Client: What surface does this nanobody cover on its target, a helicase HerA barrel domain-containing protein from Chloroflexota?

The target sequence is: MEPIFIGRVTRCSTRGFVGALRAPEPELPIFGGFCKAKAQQGKSHVIGAIYNISIEDDEFTRQMAATERPIEEELVDQQFLRQIPVEYGVLSIGYRANDQFIYALPPQPPLALAPIQVMTSEEIIDFTRQLNFIPLILSADNLPADDLLAACLKNAASIRKGPEQTSFLLEAGRYCARLLSDDLNRLENVLRNLQPEGMRRA

The starting nanobody is: QVQLQESGGGLVQAGGSLRLSCTTSGFSLIDGFLSWFRQAPGEEREFVGRIDGDDGDTRYADSVKGRFTISRDNAKNTFYLQMNSLKTEDTAVYYCAAFDFYRLAIYWGQGTQVTVSS

In silico complex, binder last:
């Protein structure tokens, strides 16, 4: 199975990093997606949650949007040939070293230009067997932490099947409730978005 | 279906004690976290403490630690807030709340007034 890359590190710290790519539609990083990047000269991987995806426009895009509609074939050719800048933030939520997950800030960030990979379903399931990444998301500043956590938990649940999905959501909900015992508004914000579509009303 | 009802509020002198009860129906205490909150006039609702209905693990706000104790009686579907060494700043409407692990839902009581006079 080949790795799926979604760009390279441009700015980095132990707290998180910024990824960038130029992508043809439709492949983009996903809010609440899990990714990894090598650190410590390949001895570890920083594990992160993707947030704050920005798609930049340019002068050509503004001109095309403001003109009369060109021939559709020309639009498809330009969209295929153009490389749209995309940036996204990644919050550090743990790292892997010596075949083990550590749920703490990594000792060193990934270096600039390090490739960023999407984590596989198997990697996400393994990482999320322990819920200790949750406090790293809830304590994050300058991002929508409750929404990010809900998206990450929904992603991790969706790749599980049958009773394992239900068990994961119940365990995650209990873990969140323990952490947010003193802030039931935040707890409700996180939990409201975890329920399956069409069954959120209670 | 799930209902929580507080009782035991009232007027008490500073330094005194009071015990609040929260009786639940439609909900088993072992299935959730059981919490007390309070709200003084003009203030936001403040966490007081919680107990895990299953294993009895507790956590308290710093302002009440050592003076307040949460306990539960699973057979009576009731949990309690024992308030000792009361201060005038403890005056508030006290609410019980329960988080149900299986429904992933939060339920609130109606509140009971506690007034601490100097």
């Amino acid at each position: 199975m080949e790795p799926i890359f979604i760009g390279r590190v441009t700015r980095c710290s132990t707290r998180g990093f910024v990824g960038a790519l130029r992508a043809p539609e439709p492949e983009l990083p996903i809010f609440g997606g899990f990714c990894k990047a090598k650190a410590q000269q390949g001895k570890s991987h920083v594990i992160g949650a993707i947030y704050n995806i920005s798609i930049e426009d340019d002068e050509f895009t503004r001109q095309m949007a403001a003109t009369e509609r060109p021939i559709e074939e020309e639009l498809v050719d330009q969209q295929f040939l153009r490389q749209i800048p995309v940036e996204y933030g990644v919050l550090s939520i743990g790292y892997r070293a010596n075949d083990q997950f550590i749920y703490a800030l990594p000792p060193q960030p990934p270096l600039a230009l390090a490739p960023i990979q999407v984590m596989t379903s198997e990697e996400i399931i393994d990482f999320t067997r322990q819920l200790n990444f949750i406090p790293l998301i809830l304590s994050a500043d300058n991002l929508p932490a409750d929404d990010l956590l809900a998206a990450c938990l929904k992603n991790a649940a969706s790749i599980r099947k049958g009773p394992e999905q239900t068990s994961f959501l119940l365990e995650a909900g209990r873990y969140c409730a323990r952490l947010l015992s003193d802030d039931l508004n935040r707890l409700e914000n996180v939990l409201r978005n975890l329920q399956p579509e069409g069954m959120r009303r209670a | 279906q799930v209902q929580l009802q507080e009782s035991g509020g009232g007027l008490v002198q500073a330094g005194g004690s009071l015990r609040l009860s929260c009786t639940t129906s439609g909900f088993s205490l072992i299935d959730g976290f059981l919490s007390w909150f309070r709200q003084a006039p003009g203030e936001e609702r403040e966490f007081v403490g919680r107990i895990d209905g299953d294993d009895g693990d507790t956590r308290y706000a710093d302002s009440v630690k050592g003076r307040f104790t949460i306990s539960r009686d699973n057979a009576k579907n009731t949990f309690y807030l024992q308030m000792n060494s009361l201060k005038t700043e403890d005056t508030a409407v006290y609410y019980c709340a329960a988080f149900d692990f299986y429904r992933l839902a939060i339920y609130w009581g109606q509140g009971t007034q506690v007034t601490v006079s100097s």

Consultant: It covers two helices and adjoining loops near the target's C terminus, from Leu169 to Pro196, a surface of leucines, small residues and charged side chains. Both chains are numbered sequentially, with no antibody scheme. All structures and binding effects here are computed predictions, and none is an experimental result.

Client: What happens if the binder takes Asp52 to Asn, Phe99 to His and Leu104 to Ile?

Consultant: This variant is predicted to weaken binding greatly. In the parent, meaning the best design so far, Phe99 rests against target Ala177, Leu187 and Leu191, Leu104 meets Leu170 and Gly173, and Asp52 grazes Arg178. The variant has no reliable docked position, so its contacts are unknown. Polar histidine may suit that greasy patch poorly, but the three effects cannot be separated.

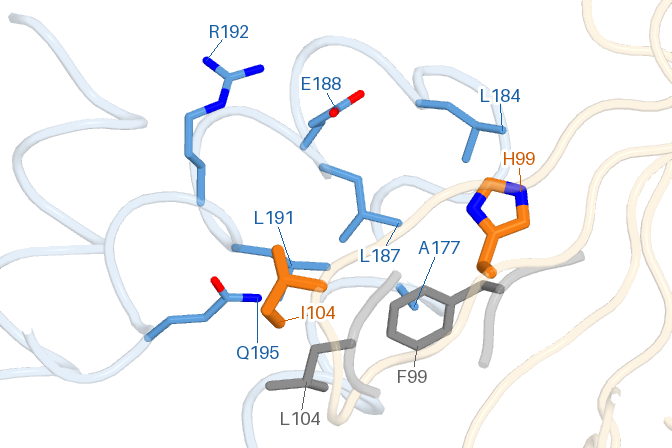
Leu104 to Ile and Phe99 to His are overlaid on the parent's pose near target Ala177, Leu187 and Leu191, with old side chains gray, new ones orange and target residues blue. Here and below, any dashes link polar atoms that lie close in one sampled model; some don't hold up in repeat predictions, and the text doesn't count them.

Client: How about Arg59 to Tyr, Phe99 to Leu and Phe101 to Gln?

Consultant: These are expected to reduce affinity sharply, so the starting design remains the parent. Again the binder cannot be placed with confidence. Tyrosine cannot reproduce the salt bridge from Arg59 to target Asp182, and the other mutations remove rings that lie against the target's leucine patch and Arg174. Any of these losses could matter.

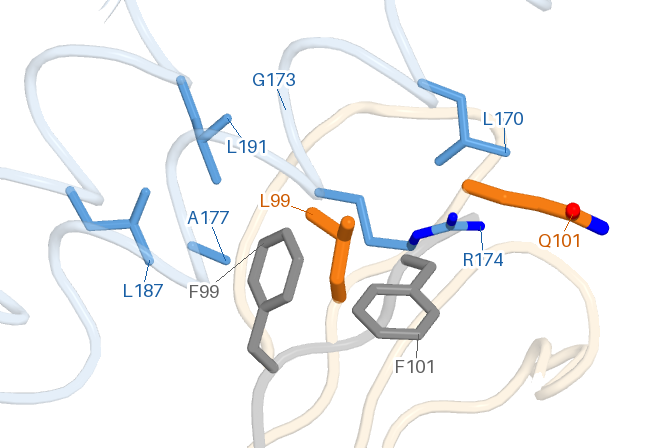
Phe99 to Leu and Phe101 to Gln are shown with target Arg174, Ala177, Leu187 and Leu191.

Client: And Leu29 to Val, Phe33 to Leu and Leu104 to Met?

Consultant: Together they are predicted to strengthen binding, and this variant becomes the parent. Position 29 makes no lasting contact either way, while Leu33 retains the contacts with target Ala177 and Arg178. Position 104 shifts from target Leu170 and Gly173 to Leu169 and Leu194, adding a backbone hydrogen bond to Gln195. Binder Asp55 and Asp57 also gain salt bridges to Arg178. Flexible methionine may fit better among the leucines, and the smaller Leu33 may let the aspartates approach, though no single mutation can take the credit.

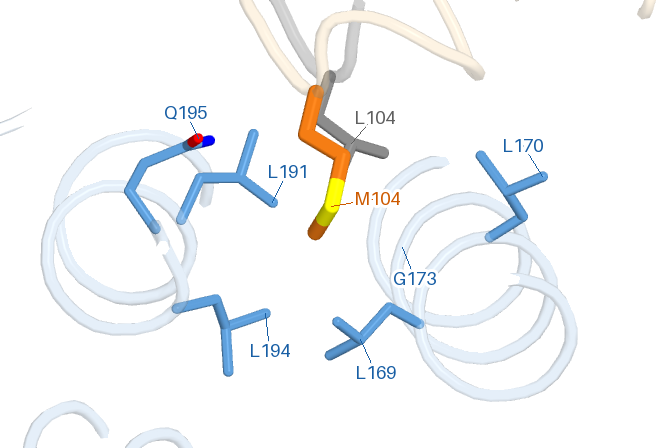
Leu104 to Met is shown among target Leu169, Leu170, Leu194 and Gln195.

Client: What do Arg50 to Lys, Phe101 to Ile and Ile106 to Pro do?

Consultant: They are expected to reduce affinity severely, and no dependable arrangement of the complex emerges. In the parent, Arg50 lies against target Ser181, Phe101 against Arg174, and Ile106 against Leu184, Leu187 and Glu188. Proline restricts the backbone and might distort the end of the CDR3 loop, although the other two mutations could also contribute.

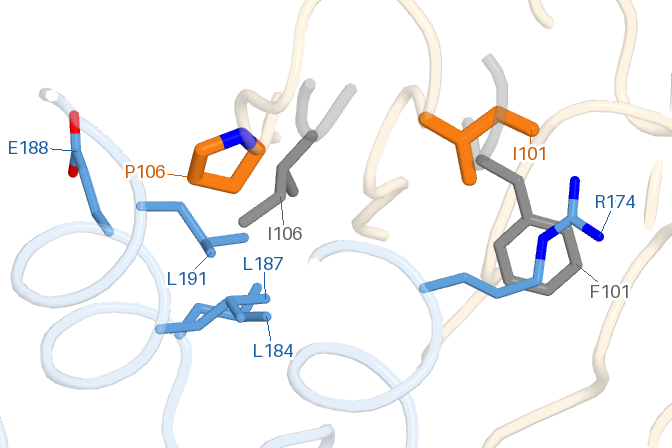
Ile106 to Pro and Phe101 to Ile appear with target Arg174, Leu184, Leu187 and Glu188.

Client: What about Asp57 to Trp, Ala97 to Ile and Met104 to Tyr?

Consultant: Binding is predicted to weaken greatly. Trp57 still touches target Arg178 but gives up the salt bridge, and position 97 only brushes Leu184 in either form. Tyr104 lies against target Leu191, Leu194, Gln195 and Pro196, without methionine's Leu169 contact or backbone hydrogen bond. Binder Asp54 also loses its bridge to Arg174. New hydrogen bonds elsewhere apparently fail to offset the lost charge pairs and altered packing.

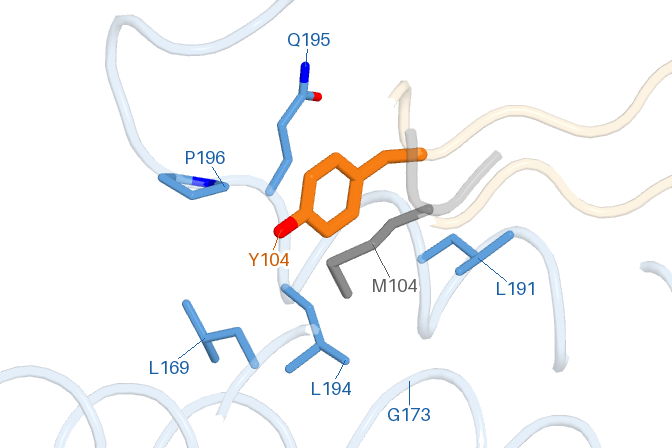
Met104 to Tyr is shown near target Leu169, Leu191, Leu194, Gln195 and Pro196.

Client: What does Phe99 to Tyr do on its own?

Consultant: It is expected to enhance affinity, and it is carried forward into the new parent. The ring stays on target Gly173, Ala177 and Leu191 while leaving Leu187. Binder Arg50 takes over from Arg59 in hydrogen bonding to target Ser181. The gain belongs to this mutation, but the contacts do not clearly explain it, since the added hydroxyl has no evident partner on the target.

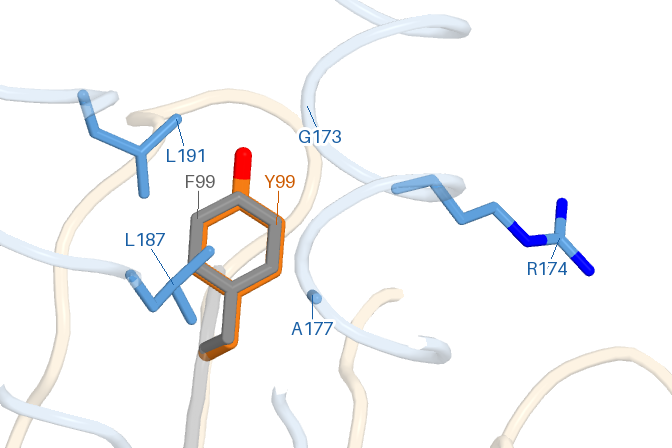
Phe99 to Tyr is drawn beside target Gly173, Ala177, Leu187 and Leu191.

Client: How do Leu33 to Phe, Asp55 to Ser and Ile106 to Leu fare?

Consultant: This combination is predicted to weaken binding. Asp55 forms salt bridges with target Arg174 and Arg178, whereas serine makes no stable contact, and binder Asp57 loses Arg178 too. Phe33 adds a contact with Arg174, and Leu106 keeps Leu184 while trading Leu187 for Glu188. The loss of charge pairing in the CDR2 loop is a plausible cause.

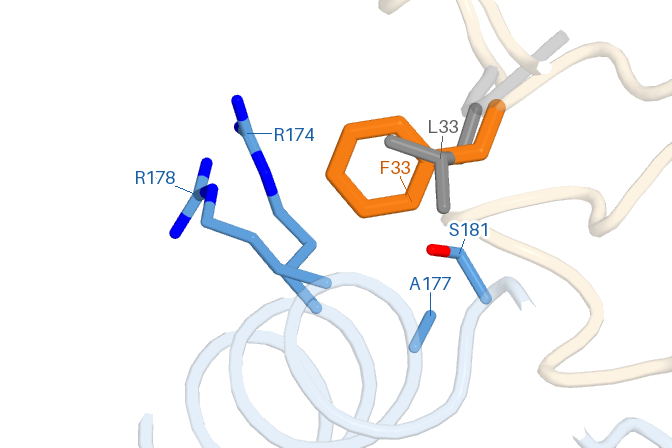
Leu33 to Phe is shown with target Arg174, Ala177, Arg178 and Ser181.

Client: And within CDR3, Asp100 to His, Tyr102 to Gly and Arg103 to Leu?

Consultant: Affinity is expected to stay about the same, so the parent is kept. Position 100 holds no contact before or after, and Leu103 gains only a glancing one with target Gln195. Glycine gives up most of the packing of Tyr102 against target Leu170, which suggests that this contact contributes little.

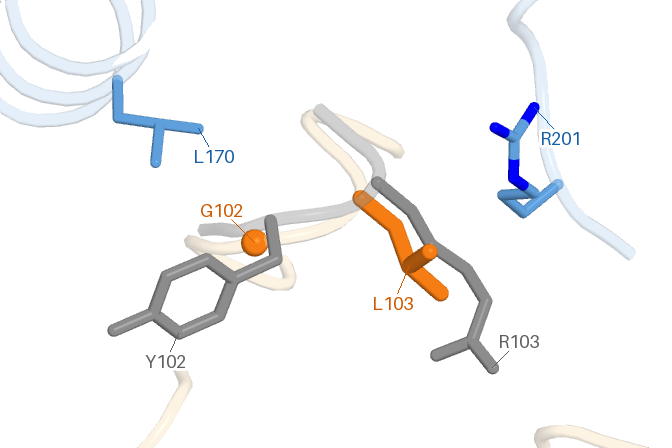
Tyr102 to Gly and Arg103 to Leu appear with target Leu170 and Arg201.

Client: What follows from Leu33 to Pro, Asp52 to Asn and Phe101 to Val?

Consultant: The variant is expected to reduce affinity. Neutral Asn52 touches target Arg178 but lacks aspartate's salt bridges to Arg174 and Arg178. Pro33 keeps Ala177 and exchanges Arg178 for Ser181, while Val101 still meets Arg174. Binder Asp31 gains a bridge to Arg174 as Asp55 loses one. Poorer charge matching may again be involved, as may proline's effect on CDR1.

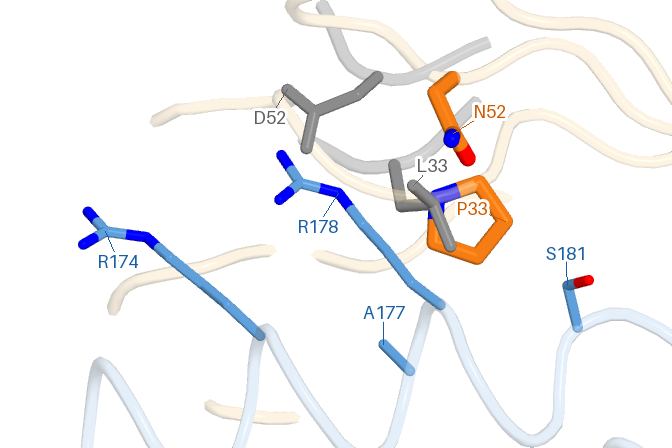
Leu33 to Pro and Asp52 to Asn are drawn near target Arg174, Ala177, Arg178 and Ser181.

Client: What about Met104 to Ile alone?

Consultant: That mutation is predicted to weaken binding. In the current parent, methionine reaches target Leu169 and Leu170, whereas isoleucine settles against Leu191 and Gln195. Both are hydrophobic, so shape probably matters. A long, unbranched chain seems to fit best, consistent with the earlier leucine and tyrosine also missing Leu169.

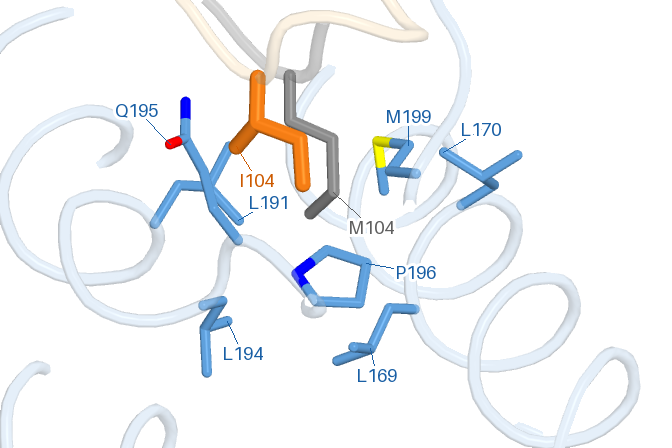
Met104 to Ile is shown among target Leu169, Leu170, Leu191 and Gln195.

Client: And Ser28 to Ala, Leu34 to Val and Asp100 to His?

Consultant: These are predicted to leave binding essentially unchanged, and they are not retained. None of the three positions consistently touches the target in either form. Contacts around target Ser181 and Asp182 rearrange, with no apparent net benefit.

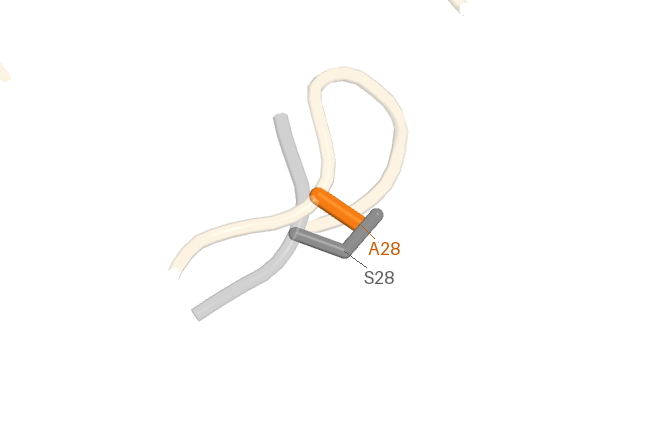
Ser28 to Ala is shown with no target residue near enough to draw.

Client: How does Asp54 to Gln compare with the parent?

Consultant: No real change in affinity is expected, and Asp54 stays. Its salt bridge to target Arg174 becomes a hydrogen bond plus packing against the same residue. A neutral polar group may suffice here because binder Asp52 and Asp55 already pair with that arginine.

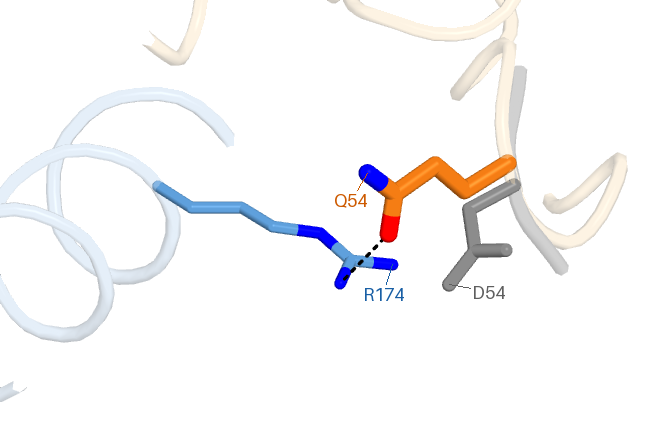
Asp54 to Gln is drawn beside target Arg174.

Client: What about Leu33 to Trp, Tyr99 to Ile and Phe101 to Asp?

Consultant: They are predicted to weaken binding drastically, leaving no trustworthy model of the complex. Tryptophan may crowd the spot that leucine fills at target Ala177 and Arg178. Isoleucine removes the ring over Gly173, Ala177 and Leu191, and aspartate removes the one against Arg174. Offering that arginine another acid does not rescue this combination.

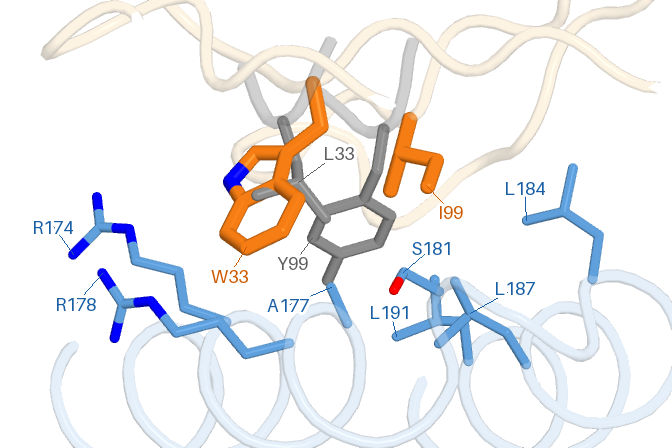
Tyr99 to Ile and Leu33 to Trp appear with target Arg174, Ala177, Arg178 and Leu191.

Client: And Asp57 to Glu?

Consultant: Predicted binding holds roughly level, so the parent stands. Glutamate preserves both the packing and the salt bridge with target Arg178, and binder Arg50 gains a hydrogen bond to that residue's backbone. The position seems to accept either length of acidic side chain.

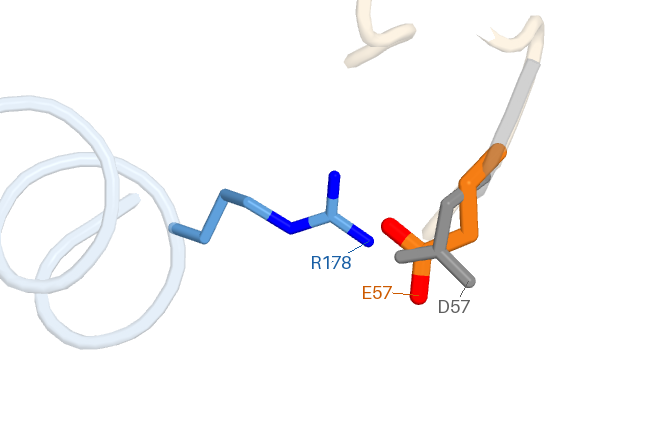
Asp57 to Glu is shown next to target Arg178.

Client: What comes of Leu33 to Phe, Arg50 to Glu and Tyr102 to Glu?

Consultant: This set is expected to reduce affinity greatly. Arg50 sits near the like charge of target Arg178, so reversing it might look attractive. Yet Glu50 hardly reaches Arg178 and forfeits the hydrogen bond and packing with Ser181. Glu102 leaves target Leu170, while Phe33 keeps Ala177 and Arg178. Binder Asp54 and Asp55 both lose their bridges to Arg174, so the cost is probably spread across the interface.

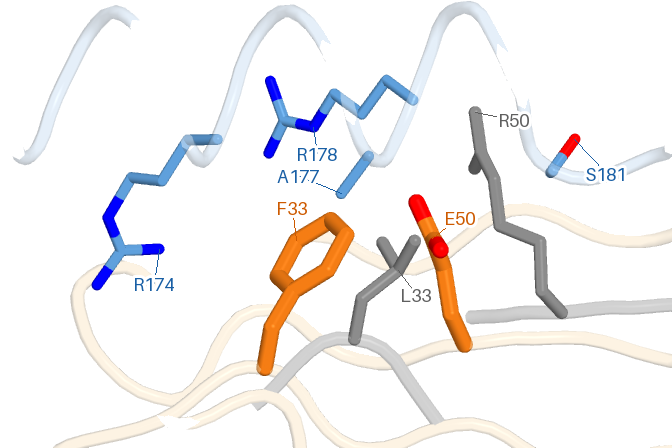
Leu33 to Phe and Arg50 to Glu are drawn with target Arg174, Ala177, Arg178 and Ser181.

Client: And Leu33 to Phe with Arg50 to Pro and Phe101 to Tyr?

Consultant: Binding is predicted to weaken. Phe33 adds target Ser181, and Tyr101 adds a hydrogen bond to Arg174, but Pro50 touches Ser181 without arginine's hydrogen bond. Binder Asp55 loses its bridge to Arg174, and Asp57 its packing on Arg178. Every variant restoring Phe33 loses some CDR2 salt bridging, which hints that the ring interferes, although it never changes alone.

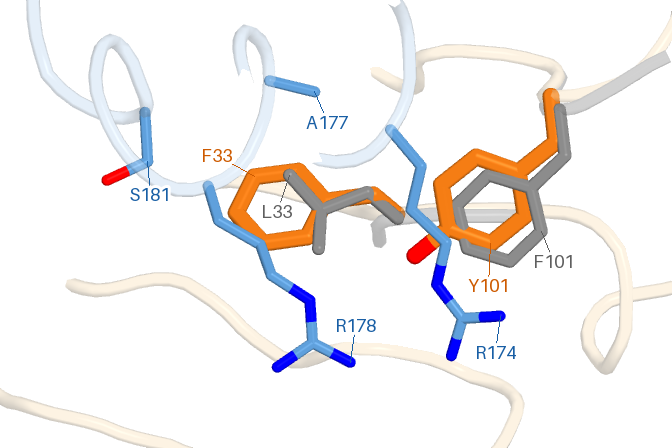
Leu33 to Phe and Phe101 to Tyr appear near target Arg174, Ala177, Arg178 and Ser181.

Client: Which design comes out best overall?

Consultant: The one carrying Leu29 to Val, Phe33 to Leu, Phe99 to Tyr and Leu104 to Met. Together these are expected to enhance affinity greatly over the start, and the interface is modelled with confidence.

Its sequence is: QVQLQESGGGLVQAGGSLRLSCTTSGFSVIDGLLSWFRQAPGEEREFVGRIDGDDGDTRYADSVKGRFTISRDNAKNTFYLQMNSLKTEDTAVYYCAAYDFYRMAIYWGQGTQVTVSS

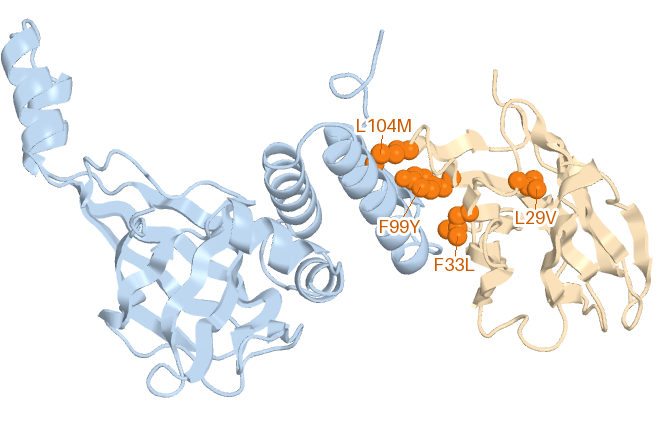
The final complex shows the target in pale blue and the binder in pale orange, with side chains that differ from the start as orange spheres.

Client: So what does this target want from a binder?

Consultant: The predictions favor hydrophobic packing from CDR3 alongside an acidic CDR2. The clearest preferences, each from a single mutation, are tyrosine over phenylalanine at binder position 99, covering target Gly173, Ala177 and Leu191, and methionine over isoleucine at 104, reaching Leu169 and Leu170. Acids at binder positions 52, 55 and 57 engage the target's Arg174 and Arg178 pair, with glutamate tolerated at 57 and glutamine at 54.

With less certainty, they favor keeping binder Leu33 against Ala177 and Arg178, Phe101 against Arg174, Ile106 against Leu184 and Leu187, and Arg50 and Arg59 at Ser181 and Asp182. The binder's framework aromatics Phe37, Phe47 and Trp108 complete the interface but are never varied, while positions 28, 34, 100, 102 and 103 appear tolerant. Though mostly drawn from combined mutations, the predictions argue against removing the rings at 99 and 101, neutralizing 52, 55 or 57, adding bulk at 33, reversing the charge at 50, or putting proline at contact positions.